# Editing a nanobody against a DUF4351 domain-containing protein

The target was a DUF4351 domain-containing protein from Cyanobacteriota: MEQGIEQGIEQGIEQGIEQGRQEGKIQGQIELILRQLERRLGTISPDIQTRIRQLSSEQLENLGDTMIEFRTASDLIGWLENQPLI

The starting nanobody, numbered sequentially along the chain like the target, was: QVQLVESGGGLVQAGGSLRLSCAASGRTGLRIDMGWFRQAPGKEREFVAVVNLIGGSTDYAHSVKGRFTISRDNAKNTVYLQMNSLKPEDTAVYYCAVKVLTYLNEYVDYWGQGTQVTVSS

Computed backbone of the complex, before any changes:
């Protein structure tokens, strides 16, 4: 009985640590993408930054793959316009 | 170029309700905010309600808070203004507006032609 409770707590801690690591990884991806976009395109408006922070993990990965081809802010704005809003 | 198509205006008795719709079409860039303004004869155009299309936050003029509700349907590119407990003071032409970040990385506002709302006592 006491061992079952201790095992439940240990599993809860492990799940919490894994969730925190995944969230930190996604936030790190967002910040890297925003930094690289600013280097390529110049200043990115707060509205665009907010929109990028709301992208799904799959959309962020696609953005990361695609943005090497962006030449102007027009390319980024067009790409974002094509993404579903949540 | 964006086109805004407004509907839902008309004549209603005081205390009644109306629902305005505004559908946006066309590719103009990233739509940021969408909302409603109104203008009564002899008065300046005034803000009524807005929804931020990215985050979903809303804001209202003090004179309509609690009576009007703005909502959106992103799949249809449409915003709605539910107007309840209407008063004669709400009589005005209601304009839909959208703020867009264009492909030139510039903010531009687009306006509809307006729809008349008349509230009789």
């Amino acid at each position: 009985m006491e061992q079952g409770i201790e095992q439940g707590i240990e599993q809860g801690i492990e799940q919490g640590i894994e969730q925190g690591r995944q969230e930190g990884k996604i936030q790190g991806q967002i910040e890297l993408i925003l930094r690289q976009l600013e280097r390529r395109l110049g200043t990115i408006s707060p509205d665009i930054q907010t929109r990028i922070r709301q992208l799904s993990s799959e959309q962020l990965e696609n953005l990361g793959d695609t943005m090497i081809e962006f030449r102007t802010a027009s390319d980024l704005i067009g790409w974002l316009e094509n993404q579903p809003l949540i | 170029q964006v086109q805004l198509v407004e509907s839902g205006g008309g004549l209603v008795q005081a205390g009644g309700s109306l629902r305005l719709s505004c559908a946006a079409s066309g590719r103009t860039g990233l739509r940021i905010d969408m909302g409603w303004f109104r203008q009564a004869p002899g008065k300046e155009r005034e803000f009524v309600a807005v929804v931020n299309l990215i985050g979903g936050s809303t804001d209202y003029a003090h004179s309509v808070k609690g009576r009007f509700t703005i909502s959106r349907d992103n799949a249809k590119n449409t915003v709605y203004l539910q107007m309840n407990s209407l008063k004669p003071e709400d009589t005005a032409v209601y304009y839909c507006a959208v703020k867009v970040l264009t492909y030139l990385n510039e903010y531009v506002d687009y306006w509809g032609q307006g729809t008349q709302v008349t509230v009789s006592s």

All structures and binding outcomes here came from computation, and none was measured.

Mutant 1. Changing Y to F at position 103, in CDR3, was predicted to harm binding. Y103 had rested against S74, I77 and G78 on a target helix and hydrogen-bonded to the target's E81. F103 still lay against I77, G78 and E81, but lost the hydrogen bond and the S74 contact. Phenylalanine is tyrosine without the hydroxyl, so that group's bond to the acidic E81 probably mattered. The starting design remained the current lead.

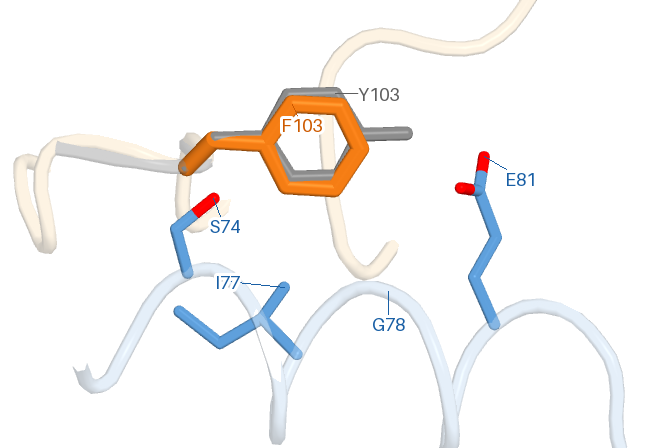
Y to F at position 103 beside the target's S74, I77, G78 and E81, with the old side chain in gray, the new one in orange and target residues in blue. Dashes in these pictures mark polar contacts in a single prediction; only those that persist from model to model count as bonds in the text.

Mutant 2. The edit Y to H at position 107, also in CDR3, had an unfavorable effect on predicted binding. Y107 had both hydrogen-bonded to the target's D47 and pressed against it. H107 kept the bond, but its smaller ring gave up the packing, suggesting that a polar contact alone was not enough here. The edit was dropped.

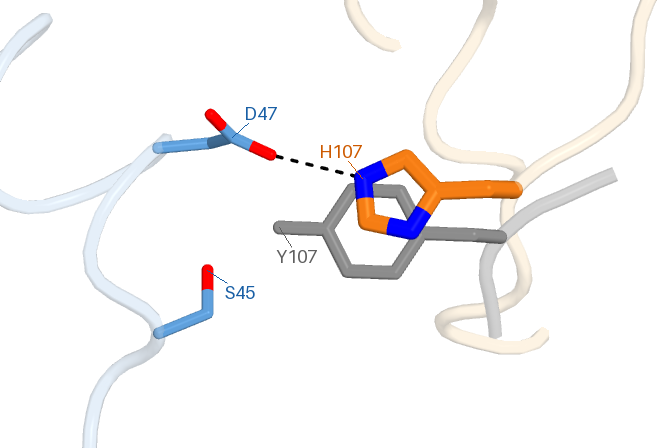
Y to H at position 107, with the target's S45 and D47.

Mutant 3. Swapping I to F at position 54, in CDR2, seemed to help modelled binding. I54 had sat against the target's D47, T50 and R51, with a backbone hydrogen bond to the target's Q54. In this model F54 kept only R51 from that set, but reached the target's L85. A flat aromatic ring can lie along an arginine side chain and cover a nearby leucine, which may explain the gain. This mutant became the current lead.

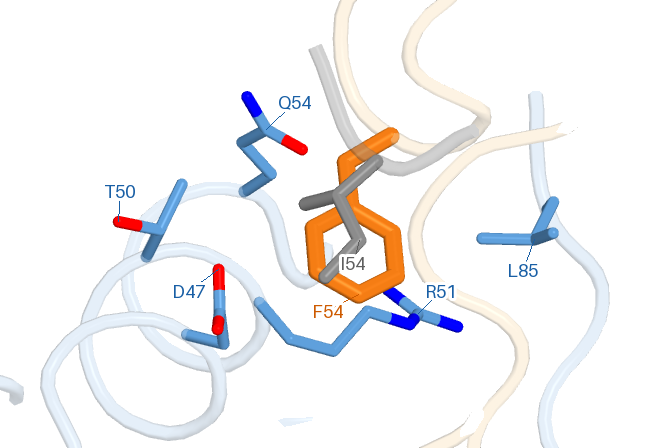
I to F at position 54, with the target's D47, T50, R51, Q54 and L85.

Mutant 4. The variant with T to F at position 102, in CDR3, was predicted to bind far less strongly than the current lead. T102 had only grazed the target's I77, and with F102 the nanobody could not be placed reliably on the target. That left no new contacts to interpret, though a bulky ring may have disturbed the loop between the binder's L101 and Y103. The edit was discarded.

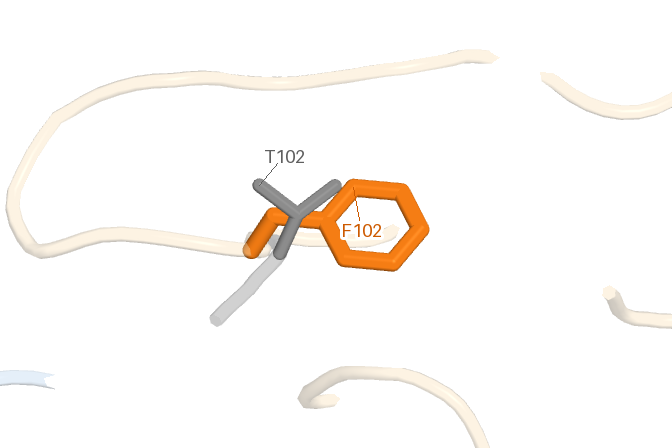
T to F at position 102, with no target residue near enough to be drawn.

Mutant 5. With T to W at position 102, the target was expected to be engaged far worse than by the current lead. Again, threonine's faint touch on the target's I77 gave way to a complex with no trustworthy arrangement. Both aromatic replacements pointed to a position that tolerates bulk poorly, so T102 stayed.

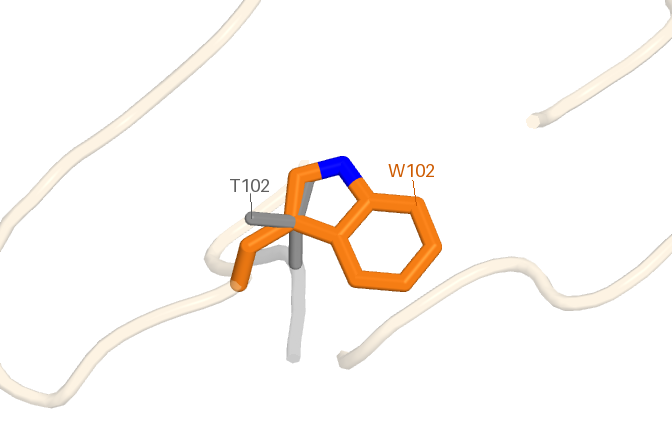
T to W at position 102, with no target residue within drawing range.

Mutant 6. Compared with the current lead, Y to T at position 103 came out far worse in predicted binding. Tyrosine had covered the target's I77 and G78 and bonded to E81, whereas T103 touched only S74. Threonine has a hydroxyl too, but probably holds it too close to the backbone to reach E81. The binder's R27 gained packing against E81, which did not make up the difference, and Y103 was kept.

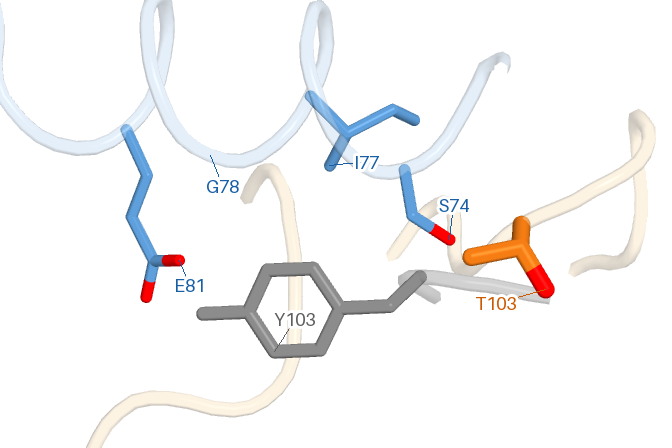
Y to T at position 103, with the target's S74, I77, G78 and E81.

Mutant 7. Changing N to Q at position 105, in CDR3, was predicted to benefit binding. N105 had simply leaned on the target's A73. Q105 kept that contact, added I48, and hydrogen-bonded to the backbone of T43 and S45 in a target loop. Glutamine carries the same amide one carbon farther out, which apparently brought that backbone within reach. Elsewhere, the binder's R27 gained packing on E81 and Y103 on S74, while L101 lost its contact with I77. This mutant became the current lead, carrying both F54 and Q105.

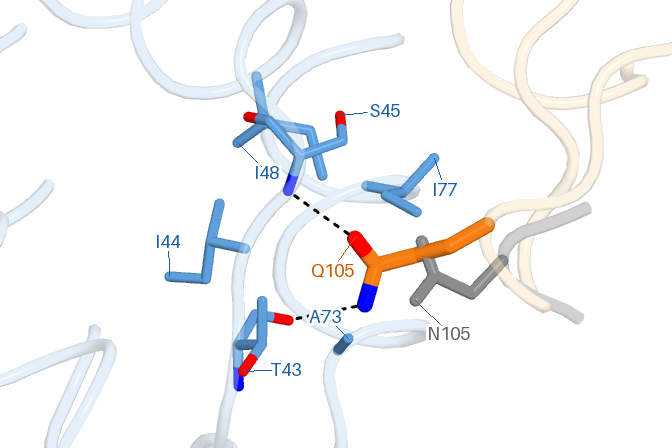
N to Q at position 105, with the target's T43, I44, S45, I48, A73 and I77.

Mutant 8. The computed effect of Y to S at position 107 was unfavorable for binding. Tyrosine's hydrogen bond and packing with the target's D47 both disappeared, and S107 made no consistent contact with the target. The binder's Y103 also slipped off the target's G78. Serine was probably too short to span the gap, and the edit was set aside.

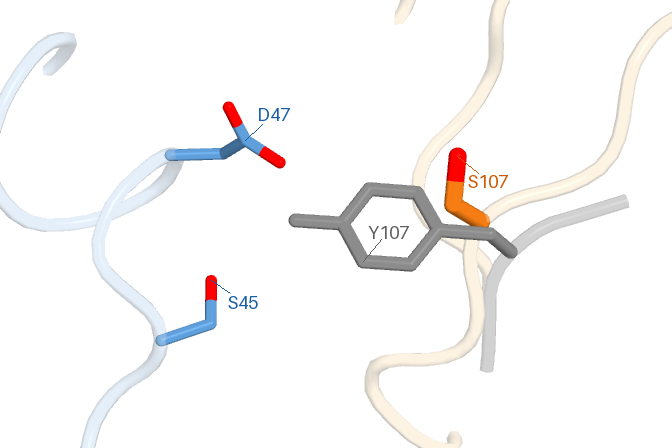
Y to S at position 107, with the target's S45 and D47.

Mutant 9. The Y to F edit at position 103, now made alongside F54 and Q105, seemed to hurt predicted binding. F103 stayed against the target's S74 and I77 but lost G78 and the hydrogen bond to E81, and the binder's F54 lost contact with the target's T50. The missing E81 bond was common to both phenylalanine mutants, which strengthened the case for the hydroxyl. The current lead was unchanged.

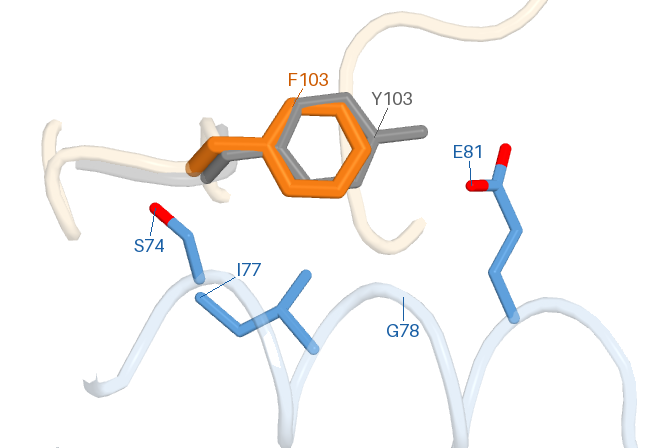
Y to F at position 103, shown with the target's S74, I77, G78 and E81.

Mutant 10. The variant with G to Q at position 29, in CDR1, was computed to bind far more weakly than the current lead. G29 had brushed the target's I77 and E81, and Q29 brushed only E81. The binder's R27 also lost its hydrogen bond to the target's N82. Glycine takes up little room and allows backbone angles that other residues resist, so a side chain here may have unsettled the loop. G29 was retained.

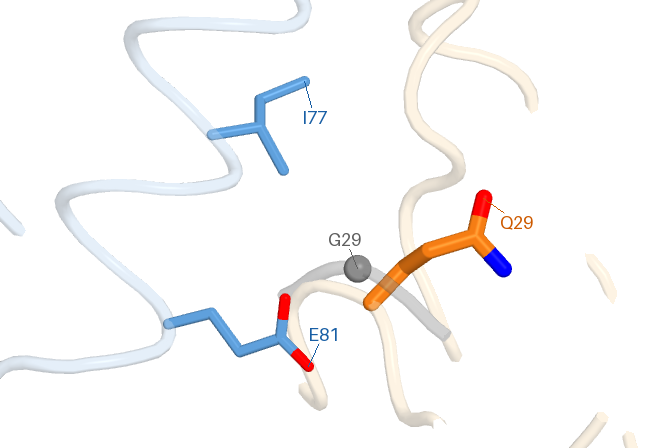
G to Q at position 29, with the target's I77 and E81.

Mutant 11. With L to Q at position 30, in CDR1, modelled engagement of the target was far worse than for the current lead. L30 had nestled among the target's I48, R51 and L80, while the Q30 mutant yielded no dependable binding arrangement. Isoleucine, leucine and the carbon stem of arginine offer a greasy surface, where a polar amide would probably shed water without finding good partners. Leucine stayed.

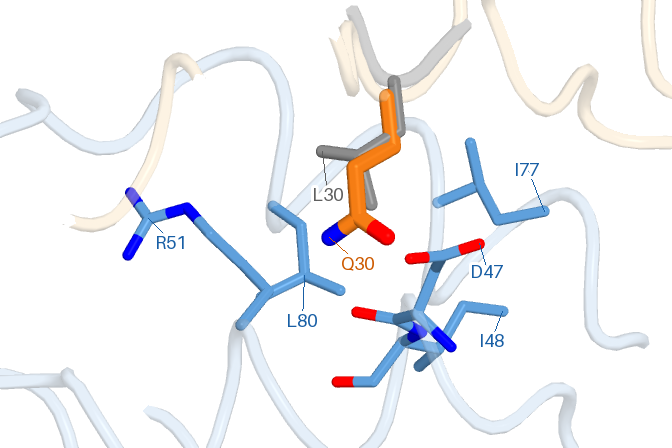
L to Q at position 30, with the mutant laid onto the earlier design's pose beside the target's D47, I48, R51, I77 and L80.

Mutant 12. Against the current lead, G to D at position 29 was far worse in predicted binding. Glycine had sat lightly beside the target's I77 and E81, and with D29 the position of the nanobody became uncertain. Repulsion from E81 could have contributed, but neutral glutamine had also fared badly, so the loss of glycine itself was the simpler explanation. The edit was dropped.

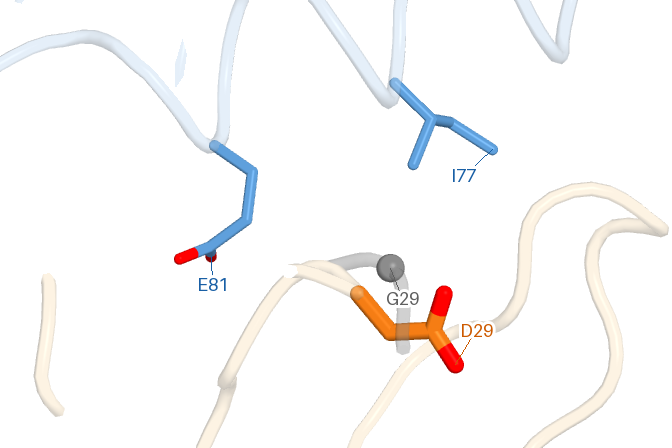
G to D at position 29, with the target's I77 and E81.

Mutant 13. Changing Y to S at position 103 was predicted to be very harmful to binding. In place of tyrosine's packing on the target's S74, I77 and G78 and its bond to E81, S103 only skimmed I48 and I77. CDR3 appeared to shift: the binder's L104 picked up the target's L41 and G42 and a backbone-to-backbone hydrogen bond with S45. Meanwhile Q105 lost its bonds to the T43 and S45 backbone, and the binder's framework residue N74 lost its bond to the backbone of the target's I86. The ring may therefore have helped position the rest of the binder. Y103 was kept.

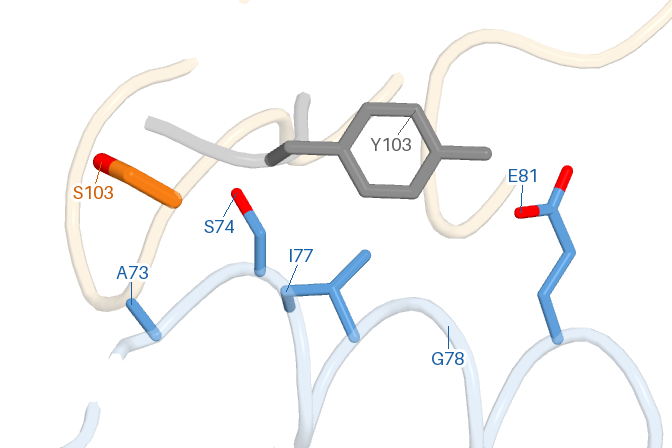
Y to S at position 103, with the target's A73, S74, I77, G78 and E81.

Mutant 14. The edit G to S at position 29 had a strongly unfavorable effect on computed binding. S29 kept glycine's slight touch on the target's E81 but not on I77. The binder's R27 stopped packing against E81, T28 lost its backbone hydrogen bond to E81, and Y103 lost contact with G78. That even a small, neutral side chain did this suggested very little spare room or a backbone shape that needed glycine. The current lead stood.

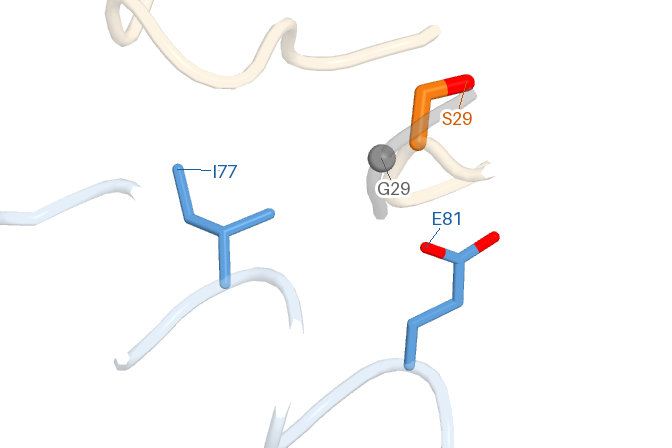
G to S at position 29, with the target's I77 and E81.

Mutant 15. Swapping Y to L at position 103 seemed to hurt modelled binding badly. L103 held on to the target's I77 but gave up S74, G78 and the hydrogen bond to E81. The binder's F54 also lost contact with D47, and Q105 lost its bonds to the T43 and S45 backbone. Since phenylalanine had cost less, a flat ring probably suited this helix better than a branched hydrophobic chain. The edit was discarded.

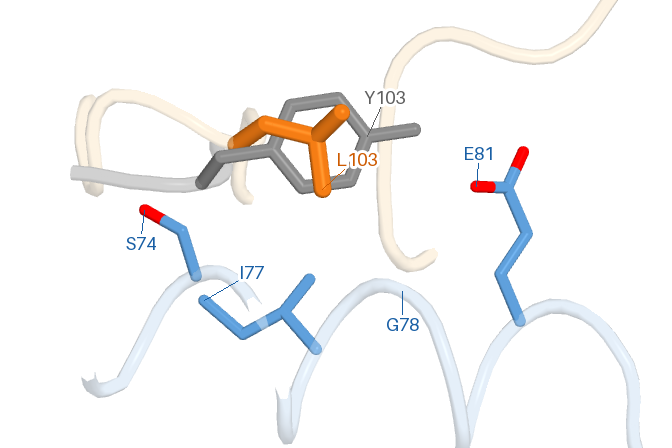
Y to L at position 103, with the target's S74, I77, G78 and E81.

Mutant 16. The variant with Y to N at position 107 was expected to bind less strongly than the current lead. N107 made only glancing contact with the target's D47, where tyrosine had packed and hydrogen-bonded. Like histidine and serine, asparagine is polar but smaller than tyrosine, and it apparently could not do both jobs. Y107 stayed.

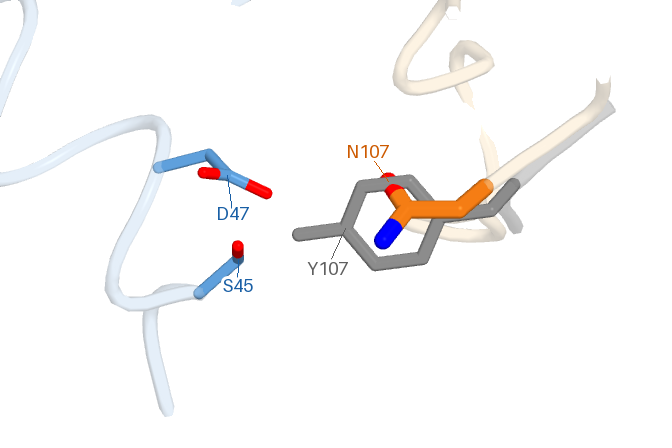
Y to N at position 107, with the target's S45 and D47.

Mutant 17. With G to S at position 26, in CDR1, the target was predicted to be engaged worse than by the current lead. G26 had just touched the target's E81, and S26 had no lasting target contact. Farther away, the binder's F54 lost L85, N74 lost its bond to the I86 backbone, and Y103 lost G78. These scattered losses hinted that the nanobody sat a little differently, and the edit was not kept.

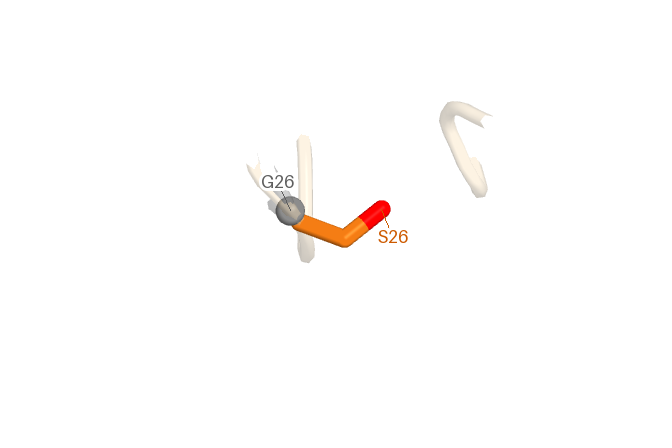
G to S at position 26, with no target residue close enough to be drawn.

Mutant 18. Relative to the current lead, G to E at position 29 was far worse in computed binding. E29 grazed the target's I77 and E81 much as glycine had, but its neighbors changed. The binder's R27 lost its packing and salt bridge with E81, and T28 lost its backbone hydrogen bond to it. The binder's R31 formed a salt bridge and a backbone hydrogen bond with E81 instead. CDR1 appeared to have rearranged, again consistent with a need for glycine, and G29 remained.

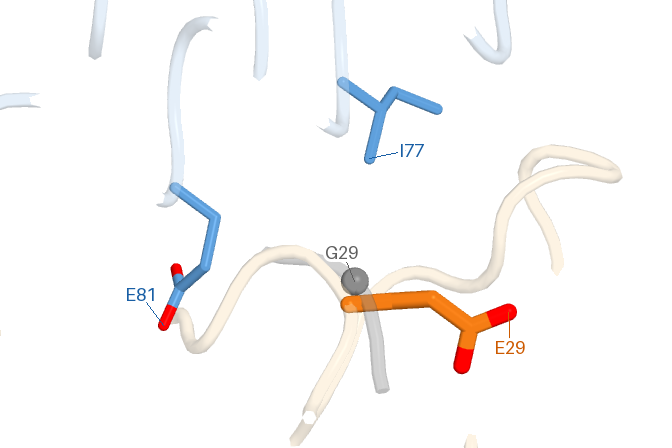
G to E at position 29, with the target's I77 and E81.

Mutant 19. Changing T to S at position 28, in CDR1, was predicted to benefit binding. Both residues hydrogen-bonded to the target's E81 through the binder's backbone, so the contacts did not explain the gain. Removing threonine's methyl group may have let the loop settle more easily, but that is conjecture. This mutant became the current lead.

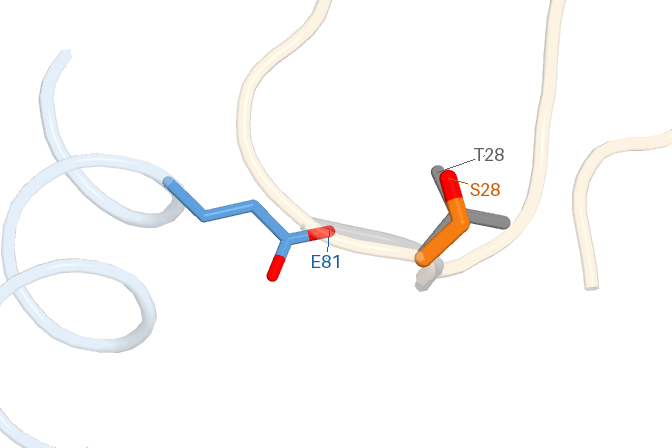
T to S at position 28, with the target's E81.

The best design overall combined I to F at position 54, N to Q at position 105 and T to S at position 28. It was predicted to bind far better than the starting nanobody, with moderate confidence in the modelled interface.

Its sequence was: QVQLVESGGGLVQAGGSLRLSCAASGRSGLRIDMGWFRQAPGKEREFVAVVNLFGGSTDYAHSVKGRFTISRDNAKNTVYLQMNSLKPEDTAVYYCAVKVLTYLQEYVDYWGQGTQVTVSS

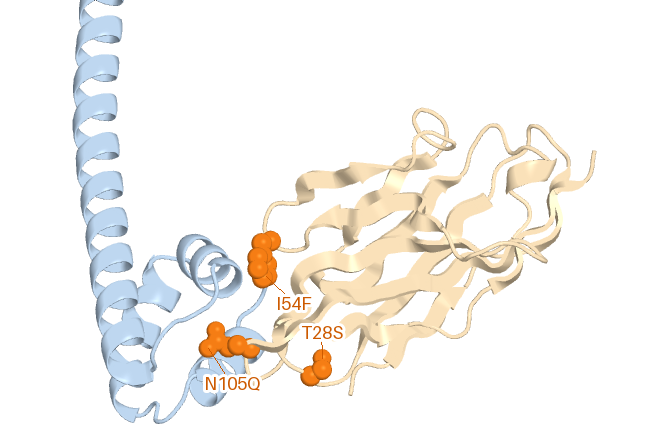
The whole final complex, with the target in pale blue, the binder in pale orange and the side chains that differ from the start as orange spheres.

For this target, the predictions favored a binder that gathered around the target's E81. From CDR1, R27 supplied a positive charge for a salt bridge and also hydrogen-bonded to N82 and the G78 backbone, while position 28, better as serine than threonine, bonded to E81 through its backbone. From CDR3, position 103 did best as tyrosine, with its ring across S74, I77 and G78 and its hydroxyl available to E81.

Around the target's I48 and R51, the models favored hydrophobic side chains: leucine at binder position 30, and phenylalanine at 54, which in the final model spanned D47, T50, R51 and L85. Tyrosine at 107 suited D47 by combining packing with a hydrogen bond, and glutamine at 105 was long enough to reach the T43 and S45 backbone. The binder's I32, N74 and L101 also contacted the target but, like R27, were never varied.

The predictions argued most strongly against replacing the binder's G29, putting large aromatics at 102, making position 30 polar or removing the ring at 103. Losing the hydroxyl at 103, shrinking Y107 and replacing G26 with serine carried smaller but clear predicted costs.